Researcher: The target is a bacterial protein of the DUF600 family, possibly a single domain of it. Its site consists mostly of strands, with adjoining loops, and the binder is an antibody Fv.

Target: MQVEEIYLKIGKEVFNAVQSDNWTEAKLYLEVTGDEGNSVVGYTGKYVENENFKHLSVRNIDNAIVDWVADLHKITTEGGNNQWNKAIFTLFPNGNFDTEFIWDQAWHDEIVKLSKS

Starting design: VH: QVQLVESGGGVVRPGRSLRLSCAASGFTDNLGNMNWVRQAPGKGLEWVAYINSGSLEKYYRDSVKGRFTISRDDSKNTLYLQMNSLRTEDTAVYYCARPLDLDINSGYIIMGMDVWGLGTTVTVSS VL: DIVMTQSPLSLSVTPGEPASISCRSSQSLRRTMWLNLLDWYLQKPGHSPQLLIYLSDLQYSGVPDRFSGSGSGTEYTLKISRVEAEDVGVYYCMQSVQVPLTFGQGTKLEIK

This is the structural model for those sequences.
Amino acid sequence: MQVEEIYLKIGKEVFNAVQSDNWTEAKLYLEVTGDEGNSVVGYTGKYVENENFKHLSVRNIDNAIVDWVADLHKITTEGGNNQWNKAIFTLFPNGNFDTEFIWDQAWHDEIVKLSKS
Amino acid sequence: QVQLVESGGGVVRPGRSLRLSCAASGFTDNLGNMNWVRQAPGKGLEWVAYINSGSLEKYYRDSVKGRFTISRDDSKNTLYLQMNSLRTEDTAVYYCARPLDLDINSGYIIMGMDVWGLGTTVTVSS
Amino acid sequence: DIVMTQSPLSLSVTPGEPASISCRSSQSLRRTMWLNLLDWYLQKPGHSPQLLIYLSDLQYSGVPDRFSGSGSGTEYTLKISRVEAEDVGVYYCMQSVQVPLTFGQGTKLEIK
């Protein structure tokens, strides 16, 4: 699956999950840990209504999003460049979106420490 | 529309027992996860106990462990707090409170008590 | 136990002016995601507490837009953009990272 198709699938799920007629942005916060083939994906969301943050319910998001995010991580980190363990997917009401990839070193170190027991 | 009402408070001497009840109305499902929180006269809020919806997990503040037992009867939508060996420092208004049921894909979290009861007063004095 | 420290403990505000209440924790309130497990409550005189903000910055349903939360880690702030007479009461922060759940000491807000 190409990266563009993954973004469209994520965007559709986020759009349908927003429970507001007056929202200005919605964010899906992603984290990925583990090795290739054994990725663990977590996600949670927020949206903005009248300049205040509201919970974005993930109950109605397709569980296949875990696979989409794992694929995104594999594709975007292929070749050993541009590592990330967290991402922020932002959606706007007009359908535009943005993705920020983040490397959280402290969280990485904690996961490595826990895995060596 | 969703309401929690505590009852069972009263005036008792140290060493005695009381059982508090928290009746829920306006719920379409069971109680969910529940807390007891207390407030001594003129003091701040103090968490007392928690029970999850499955009744498999119960947690207590250290000062009440072994003396208080939280329980629930889902057929009656009622939460209980059995308080044994009461002490003067247990004097407070007791609230039951329901945390938000957030659908977060990283597990279940105890947070955001969005429904609070009216409170019931427990006075322990000699 | 995680100690929650509020500042100030008392606040007198002219109606229409902003107010800010700080809450500091003895340990980080972050969980496995970048969630911060910090809630804000208001207890109006003679009433039960009511939830204002949860997960540090999420506004609870029905809470006026003038209430907002921010912060992460060990430092959190509740802001009221324009204080109104019905905002009088005691404000509490609470952590739910671990048991025992712990509240700050409370901040009494009064109208000047």
């Amino acid at each position: 699956m190409q990266v563009e198709e993954i973004y469209l699938k994520i965007g559709k799920e986020v759009f349908n999950a927003v429970q507001s007629d007056n929202w200005t942005e919605a964010k899906l916060y992603l984290e990925v840990t583990g090795d290739e083939g054994n990725s663990v994906v977590g996600y949670t969301g927020k949206y903005v209504e009248n300049e205040n943050f509201k919970h974005l319910s993930v109950r109605n998001i397709d569980n296949a999003i875990v696979d989409w995010v794992a694929d995104l991580h594999k594709i975007t980190t292929e070749g050993g460049n541009n590592q990330w363990n967290k991402a922020i997917f932002t959606l706007f009401p007009n359908g535009n979106f943005d993705t920020e990839f983040i490397w959280d070193q402290a969280w990485h170190d904690e996961i490595v420490k826990l895995s060596k027991s | 529309q969703v309401q929690l009402v505590e009852s069972g408070g009263g005036v008792v001497r140290p060493g005695r027992s009381l059982r508090l009840s928290c009746a829920a109305s306006g719920f379409t499902d069971n109680l969910g996860n529940m807390n007891w929180v207390r407030q001594a006269p003129g003091k701040g809020l103090e968490w007392v106990a928690y029970i999850n919806s499955g009744s498999l997990e119960k947690y207590y503040r250290d000062s009440v462990k072994g003396r208080f037992t939280i329980s629930r009867d889902d057929s009656k939508n009622t939460l209980y707090l059995q308080m044994n060996s009461l002490r003067t420092e247990d004097t407070a208004v007791y609230y039951c409170a329901r945390p938000l049921d957030l659908d977060i894909n990283s597990g279940y979290i105890i947070m955001g008590m969005d429904v609070w009861g009216l409170g019931t007063t427990v006075t322990v004095s000699s | 136990d995680i100690v929650m420290t509020q500042s100030p403990l008392s606040l007198s505000v002219t109606p229409g002016e902003p107010a800010s209440i700080s809450c500091r924790s003895s340990q980080s309130l972050r969980r496995t995601m970048w969630l911060n497990l910090l809630d804000w409550y208001l207890q109006k005189p003679g009433h039960s507490p009511q939830l204002l903000i949860y997960l540090s910055d999420l506004q609870y349903s029905g809470v006026p837009d003038r209430f907002s939360g921010s912060g992460s880690g060990t430092e959190y702030t509740l802001k009221i953009s324009r204080v109104e007479a019905e905002d009088v009461g005691v404000y509490y922060c609470m952590q739910s990272v671990q048991v025992p759940l712990t509240f700050g000491q409370g901040t009494k807000l009064e109208i000047k």

How do the two meet?

Modeller: Every structure here is modelled, and every verdict on binding is a prediction from a computed interface score, not a measurement. Numbering runs sequentially along each chain. In heavy-chain CDR-H3, L102 rests on target H55, D103 engages target H55 and S57 through R59, and N105 meets target Y43. Light-chain CDR-L1 places W34 against target Y29, E31 and K86, while CDR-L2 covers target K46 and N52 through H55. This design is the initial reference.

Researcher: What does light-chain M to F at position 33 do?

Modeller: This CDR-L1 methionine has no consistent contact with the target. The mutation is predicted to be neutral, so the reference stays. F33 lies against target E31, G42, Y43 and T44, with a backbone hydrogen bond to E31, and light-chain R30 gains a salt bridge to target D104. Heavy-chain D103, however, loses hydrogen bonds to target H55 and S57, which may offset those gains.

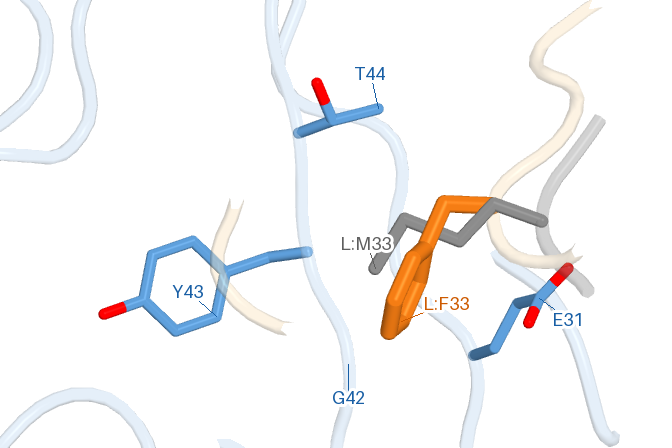
Light-chain M to F at position 33, with the old side chain gray, the new one orange, and target E31, G42, Y43 and T44 blue. Each close-up shows one of several predicted models, with close polar atoms joined by dashes; only those that persist from model to model count as bonds in the text.

Researcher: And heavy-chain I to N at position 104?

Modeller: I104, in CDR-H3, only grazes target T44 and H55. The mutant ranks about level and is not kept. Asparagine brushes target Y43 and V58, and heavy-chain D103 adds a backbone hydrogen bond to target H55. Neither side chain seems engaged enough for its polarity to matter.

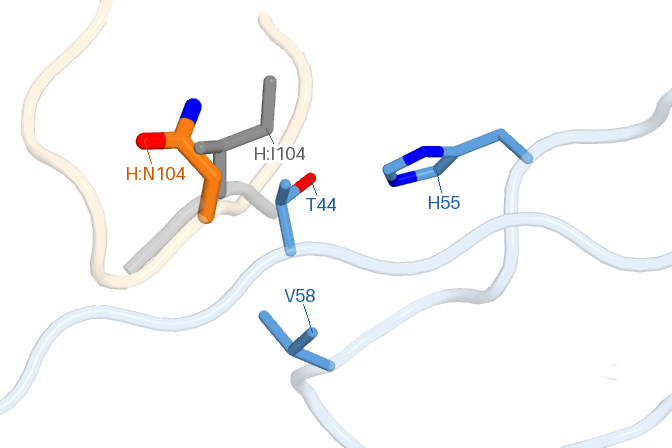
Heavy-chain I to N at position 104, with target T44, H55 and V58.

Researcher: What about two light-chain mutations, Y to E at position 54 and L to E at position 58?

Modeller: Framework Y54 has marginal contact with target H55, while L58 in CDR-L2 nestles against target K46, F53, K54 and H55. The pair is computed to be unfavorable and is dropped. No reliable pose emerges. Despite the nearby lysines, this patch may prefer nonpolar packing to added charge, though the two mutations cannot be judged separately.

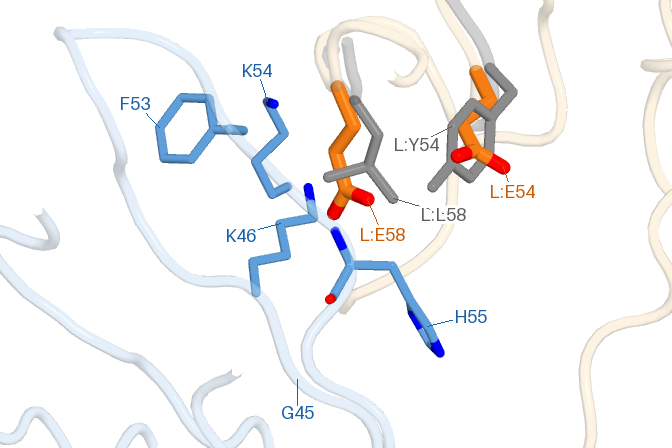
Light-chain Y to E at position 54 and L to E at position 58, overlaid on the reference pose by target K46, F53, K54 and H55.

Researcher: How does heavy-chain N to S at position 105 fare with light-chain W to D at position 34?

Modeller: The asparagine touches target Y43, and the tryptophan target Y29, E31 and K86. This mutant ranks lower, leaving the reference unchanged. Its placement is too uncertain to read contacts from, and this pair alone cannot show which mutation is responsible.

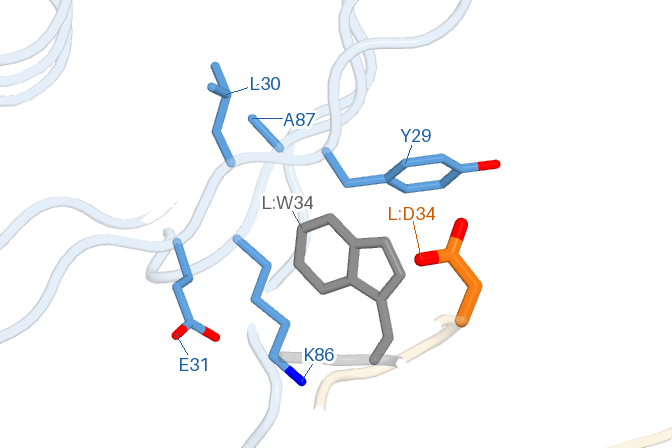
Light-chain W to D at position 34 in the double mutant, overlaid on the reference pose by target Y29, E31 and K86.

Researcher: Suppose the only mutation is heavy-chain N to A at position 105.

Modeller: That removes the amide from the residue lying against target Y43. The modelled interaction is essentially unchanged, and the reference stays. Alanine only skims Y43, while light-chain M33 gains a backbone hydrogen bond to target E31. The amide apparently contributes little.

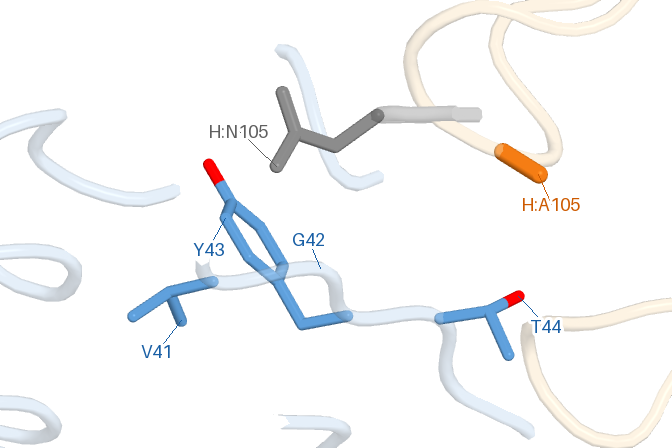
Heavy-chain N to A at position 105, with target V41 through T44.

Researcher: And light-chain W to G at position 34?

Modeller: The ring facing target Y29, E31 and K86 disappears. The mutation is predicted to be deleterious and is discarded. There is no dependable pose, but glycine plausibly both removes a broad packing surface and loosens the loop.

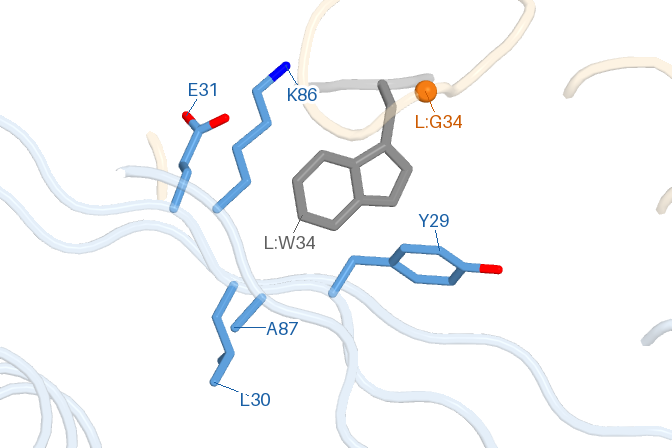
Light-chain W to G at position 34, with target Y29, E31 and K86.

Researcher: What does light-chain W to D at position 34 do alone?

Modeller: It replaces that same ring beside target Y29, E31 and K86. The mutant is inferior by the score and is set aside, again without a trustworthy pose. Aspartate might repel target E31, but since glycine also ranks lower, losing the ring is the simpler explanation. This mutation could also account for the double mutant that contains it.

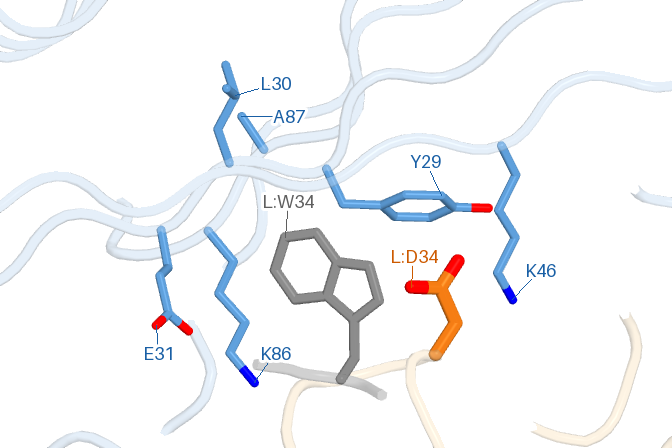
Light-chain W to D at position 34, overlaid on the reference pose by target Y29, E31, K46 and K86.

Researcher: And heavy-chain N to S at position 105 alone?

Modeller: The asparagine leans on target Y43 without hydrogen bonding to it. This mutant ranks higher and becomes the reference. Serine fits against target G42 and Y43 and bonds to the Y43 backbone through both its own backbone and its hydroxyl. Since alanine is neutral, a well-placed hydroxyl probably matters beyond small size.

Elsewhere, heavy-chain I104 now meets target T44, heavy-chain Y108 hydrogen bonds to target R59, and the light-chain M33 backbone bonds to target E31. Heavy-chain D103 gives up its packing against target V58 and R59.

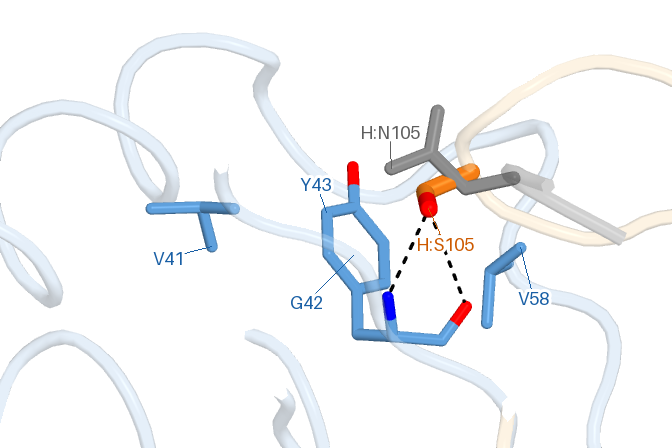
Heavy-chain N to S at position 105, with target V41, G42, Y43 and V58.

Researcher: From there, what about light-chain M to F at position 33 with W to Y at position 34?

Modeller: In this reference, M33 contacts target E31, G42 and T44. W34 spans target Y29, K86, A87, I88 and I102 and hydrogen bonds to the target L30 backbone. The modelled interaction gets weaker, so neither mutation is kept. F33 adds contact with target Y43 but lacks the backbone bond to T44, and Y34 retains only target K86. Heavy-chain D103 trades a bond to target R59 for one to T44. The shrunken contact at position 34 is a likely cause, though it is not isolated.

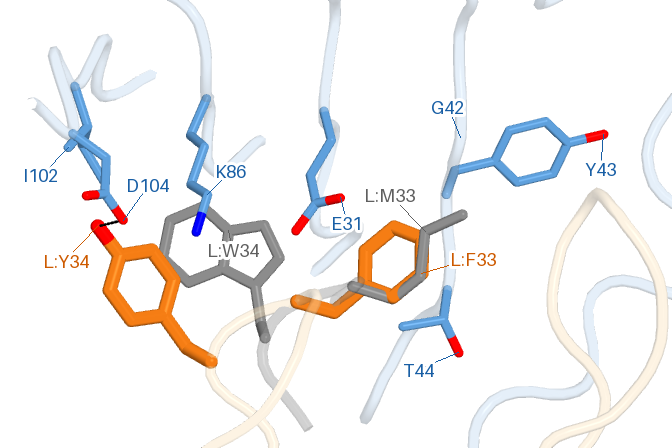
Light-chain M to F at position 33 and W to Y at position 34, with target E31, Y43, T44 and K86.

Researcher: And light-chain R to H at position 30, together with W to Y at position 34?

Modeller: R30 in CDR-L1 forms a salt bridge with target D104 while sitting near the like charge of target K86, and W34 has the broad contacts just described. The combination is computed to be unfavorable, and the reference stands. Histidine loses the bridge and scarcely reaches K86. Tyrosine contacts target Y29, K86 and I88 but misses the L30 bond. Heavy-chain S105 and Y108 also lose their contacts with target G42 and R59, respectively. Both tyrosine mutants suggest that tryptophan's larger ring and NH group matter, although the lost bridge may contribute here.

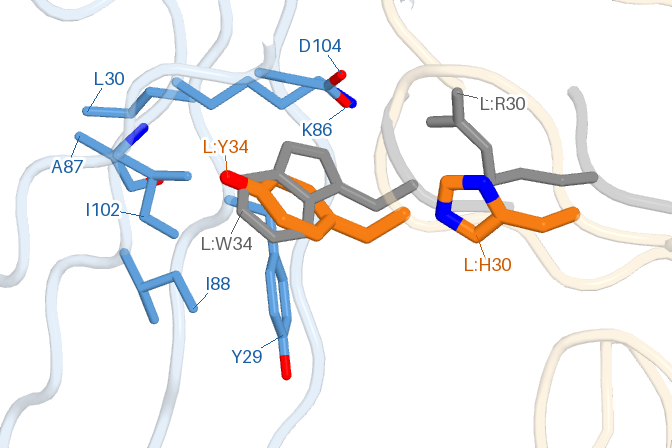
Light-chain R to H at position 30 and W to Y at position 34, with target Y29, L30, K86, I88 and D104.

Researcher: What happens with light-chain L to F at position 58?

Modeller: Leucine sits among target K46, F53, K54 and H55. The mutant ranks far lower and is rejected. It cannot be placed with confidence, so I can only infer that the bigger, rigid ring fits poorly. Being hydrophobic seems insufficient here.

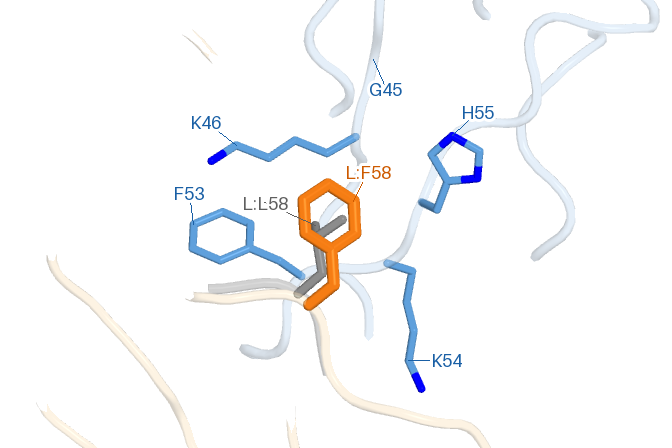
Light-chain L to F at position 58, with target K46, F53, K54 and H55.

Researcher: And heavy-chain L to I at position 102?

Modeller: This CDR-H3 leucine rests against target H55. The mutation is predicted to be beneficial and joins heavy-chain S105 in the reference. Isoleucine touches the same histidine, and light-chain framework D65 gains a hydrogen bond to target N52. Branching nearer the backbone may steady the loop, but the local contacts do not explain the gain.

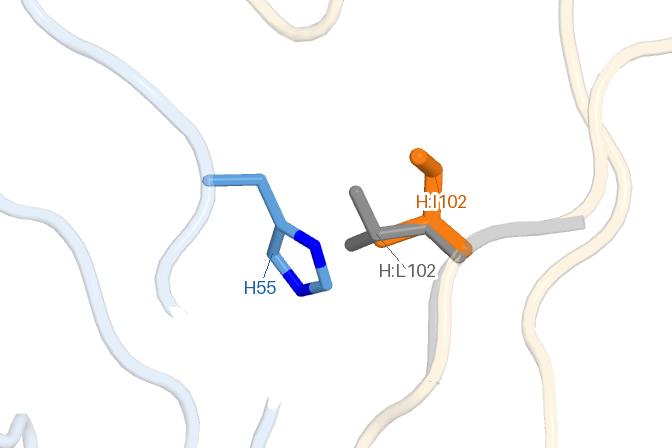
Heavy-chain L to I at position 102, with target H55.

Researcher: How about light-chain T to S at position 32?

Modeller: T32 in CDR-L1 hydrogen bonds to target E31. The mutant is comparable by the score, and threonine stays. Serine makes only glancing contact with E31, suggesting that the bond carries little weight.

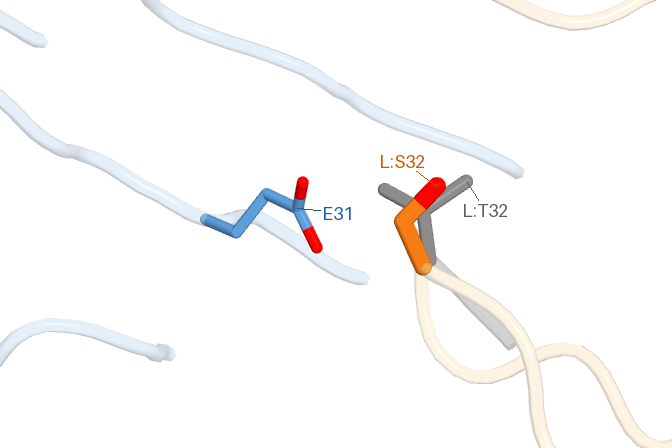
Light-chain T to S at position 32, with target E31.

Researcher: What of heavy-chain G to A at position 112?

Modeller: This CDR-H3 glycine makes no persistent target contact. With alanine the modelled interaction gets weaker, so glycine remains. Alanine does not engage the target either, yet heavy-chain S105 loses contact with target G42, and hydrogen bonds vanish from heavy-chain Y108 to target R59 and from light-chain T32 to target E31. Heavy-chain D103 regains packing against target V58 and R59. The added methyl may act by reshaping the loop.

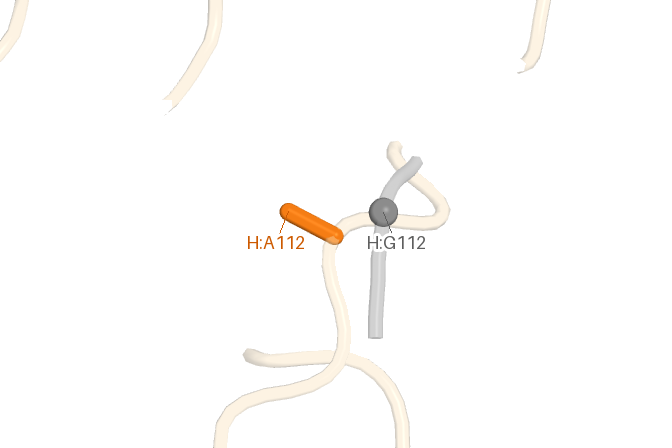
Heavy-chain G to A at position 112, with no target residue near enough to be drawn.

Researcher: And heavy-chain M to V at position 111 with light-chain M to F at position 33?

Modeller: Heavy-chain M111, in CDR-H3, has no regular target partner. Light-chain M33 now lies against target E31, G42, Y43 and T44, with backbone bonds to E31 and T44. The mutant is superior by the score, and both mutations enter the reference. Phenylalanine keeps the same contacts and valine gains none, so contacts leave the result unexplained. A snugger ring or a better-supported CDR-H3 is possible. Neither mutation can take the credit, since F33 alone is neutral in the starting design and V111 is never isolated.

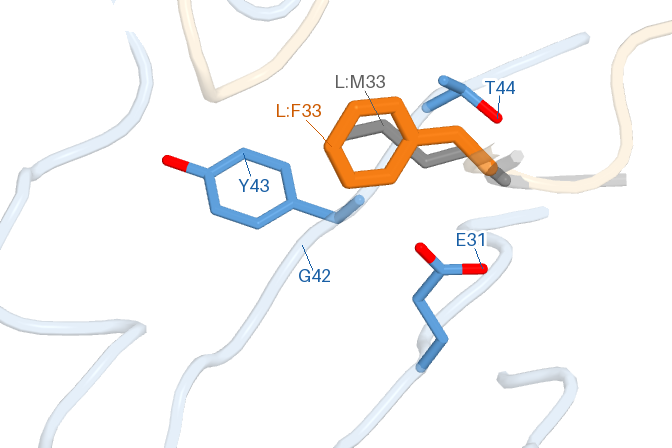
Light-chain M to F at position 33 in the double mutant, with target E31, G42, Y43 and T44.

Researcher: Which design is best overall?

Modeller: The one carrying heavy-chain I102, S105 and V111 with light-chain F33. It ranks far higher than the start, and its predicted interface is moderately confident.

Final design: VH: QVQLVESGGGVVRPGRSLRLSCAASGFTDNLGNMNWVRQAPGKGLEWVAYINSGSLEKYYRDSVKGRFTISRDDSKNTLYLQMNSLRTEDTAVYYCARPLDIDISSGYIIVGMDVWGLGTTVTVSS VL: DIVMTQSPLSLSVTPGEPASISCRSSQSLRRTFWLNLLDWYLQKPGHSPQLLIYLSDLQYSGVPDRFSGSGSGTEYTLKISRVEAEDVGVYYCMQSVQVPLTFGQGTKLEIK

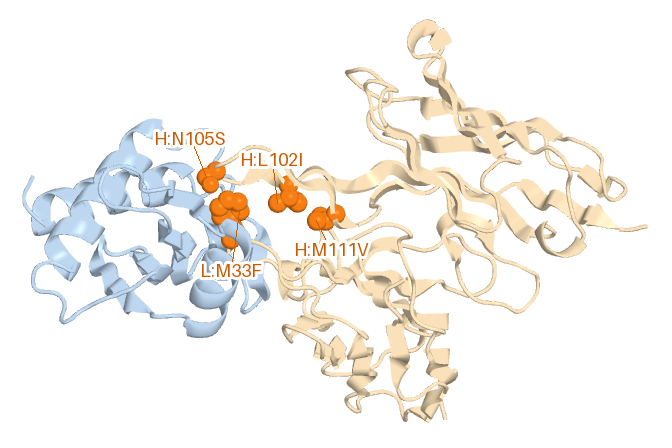
The whole final complex, with the target pale blue, the binder pale orange, and side chains that differ from the start as orange spheres.

Researcher: So what does this target want from a binder?

Modeller: In the light chain, the predictions favor tryptophan at 34, covering target Y29, K86, I88 and I102 and bonding to the L30 backbone, and leucine at 58, against target K46 and F53 through H55. Light-chain D57 and Q59 add a salt bridge to target K46 and a backbone bond to target F53, though neither is varied. At light-chain 33, methionine or phenylalanine can lie across target E31 and G42 through T44, with phenylalanine favored in combination with heavy-chain V111.

In the heavy chain, they favor isoleucine at 102 against target H55, serine's small hydroxyl at 105 bonding to the target Y43 backbone, and glycine at 112. Heavy-chain D103, also never varied, supplies hydrogen bonds to target H55 and S57 through R59.

The predictions argue against glycine, aspartate and probably tyrosine at light-chain 34, phenylalanine at light-chain 58, paired glutamates at light-chain 54 and 58, and even alanine at heavy-chain 112.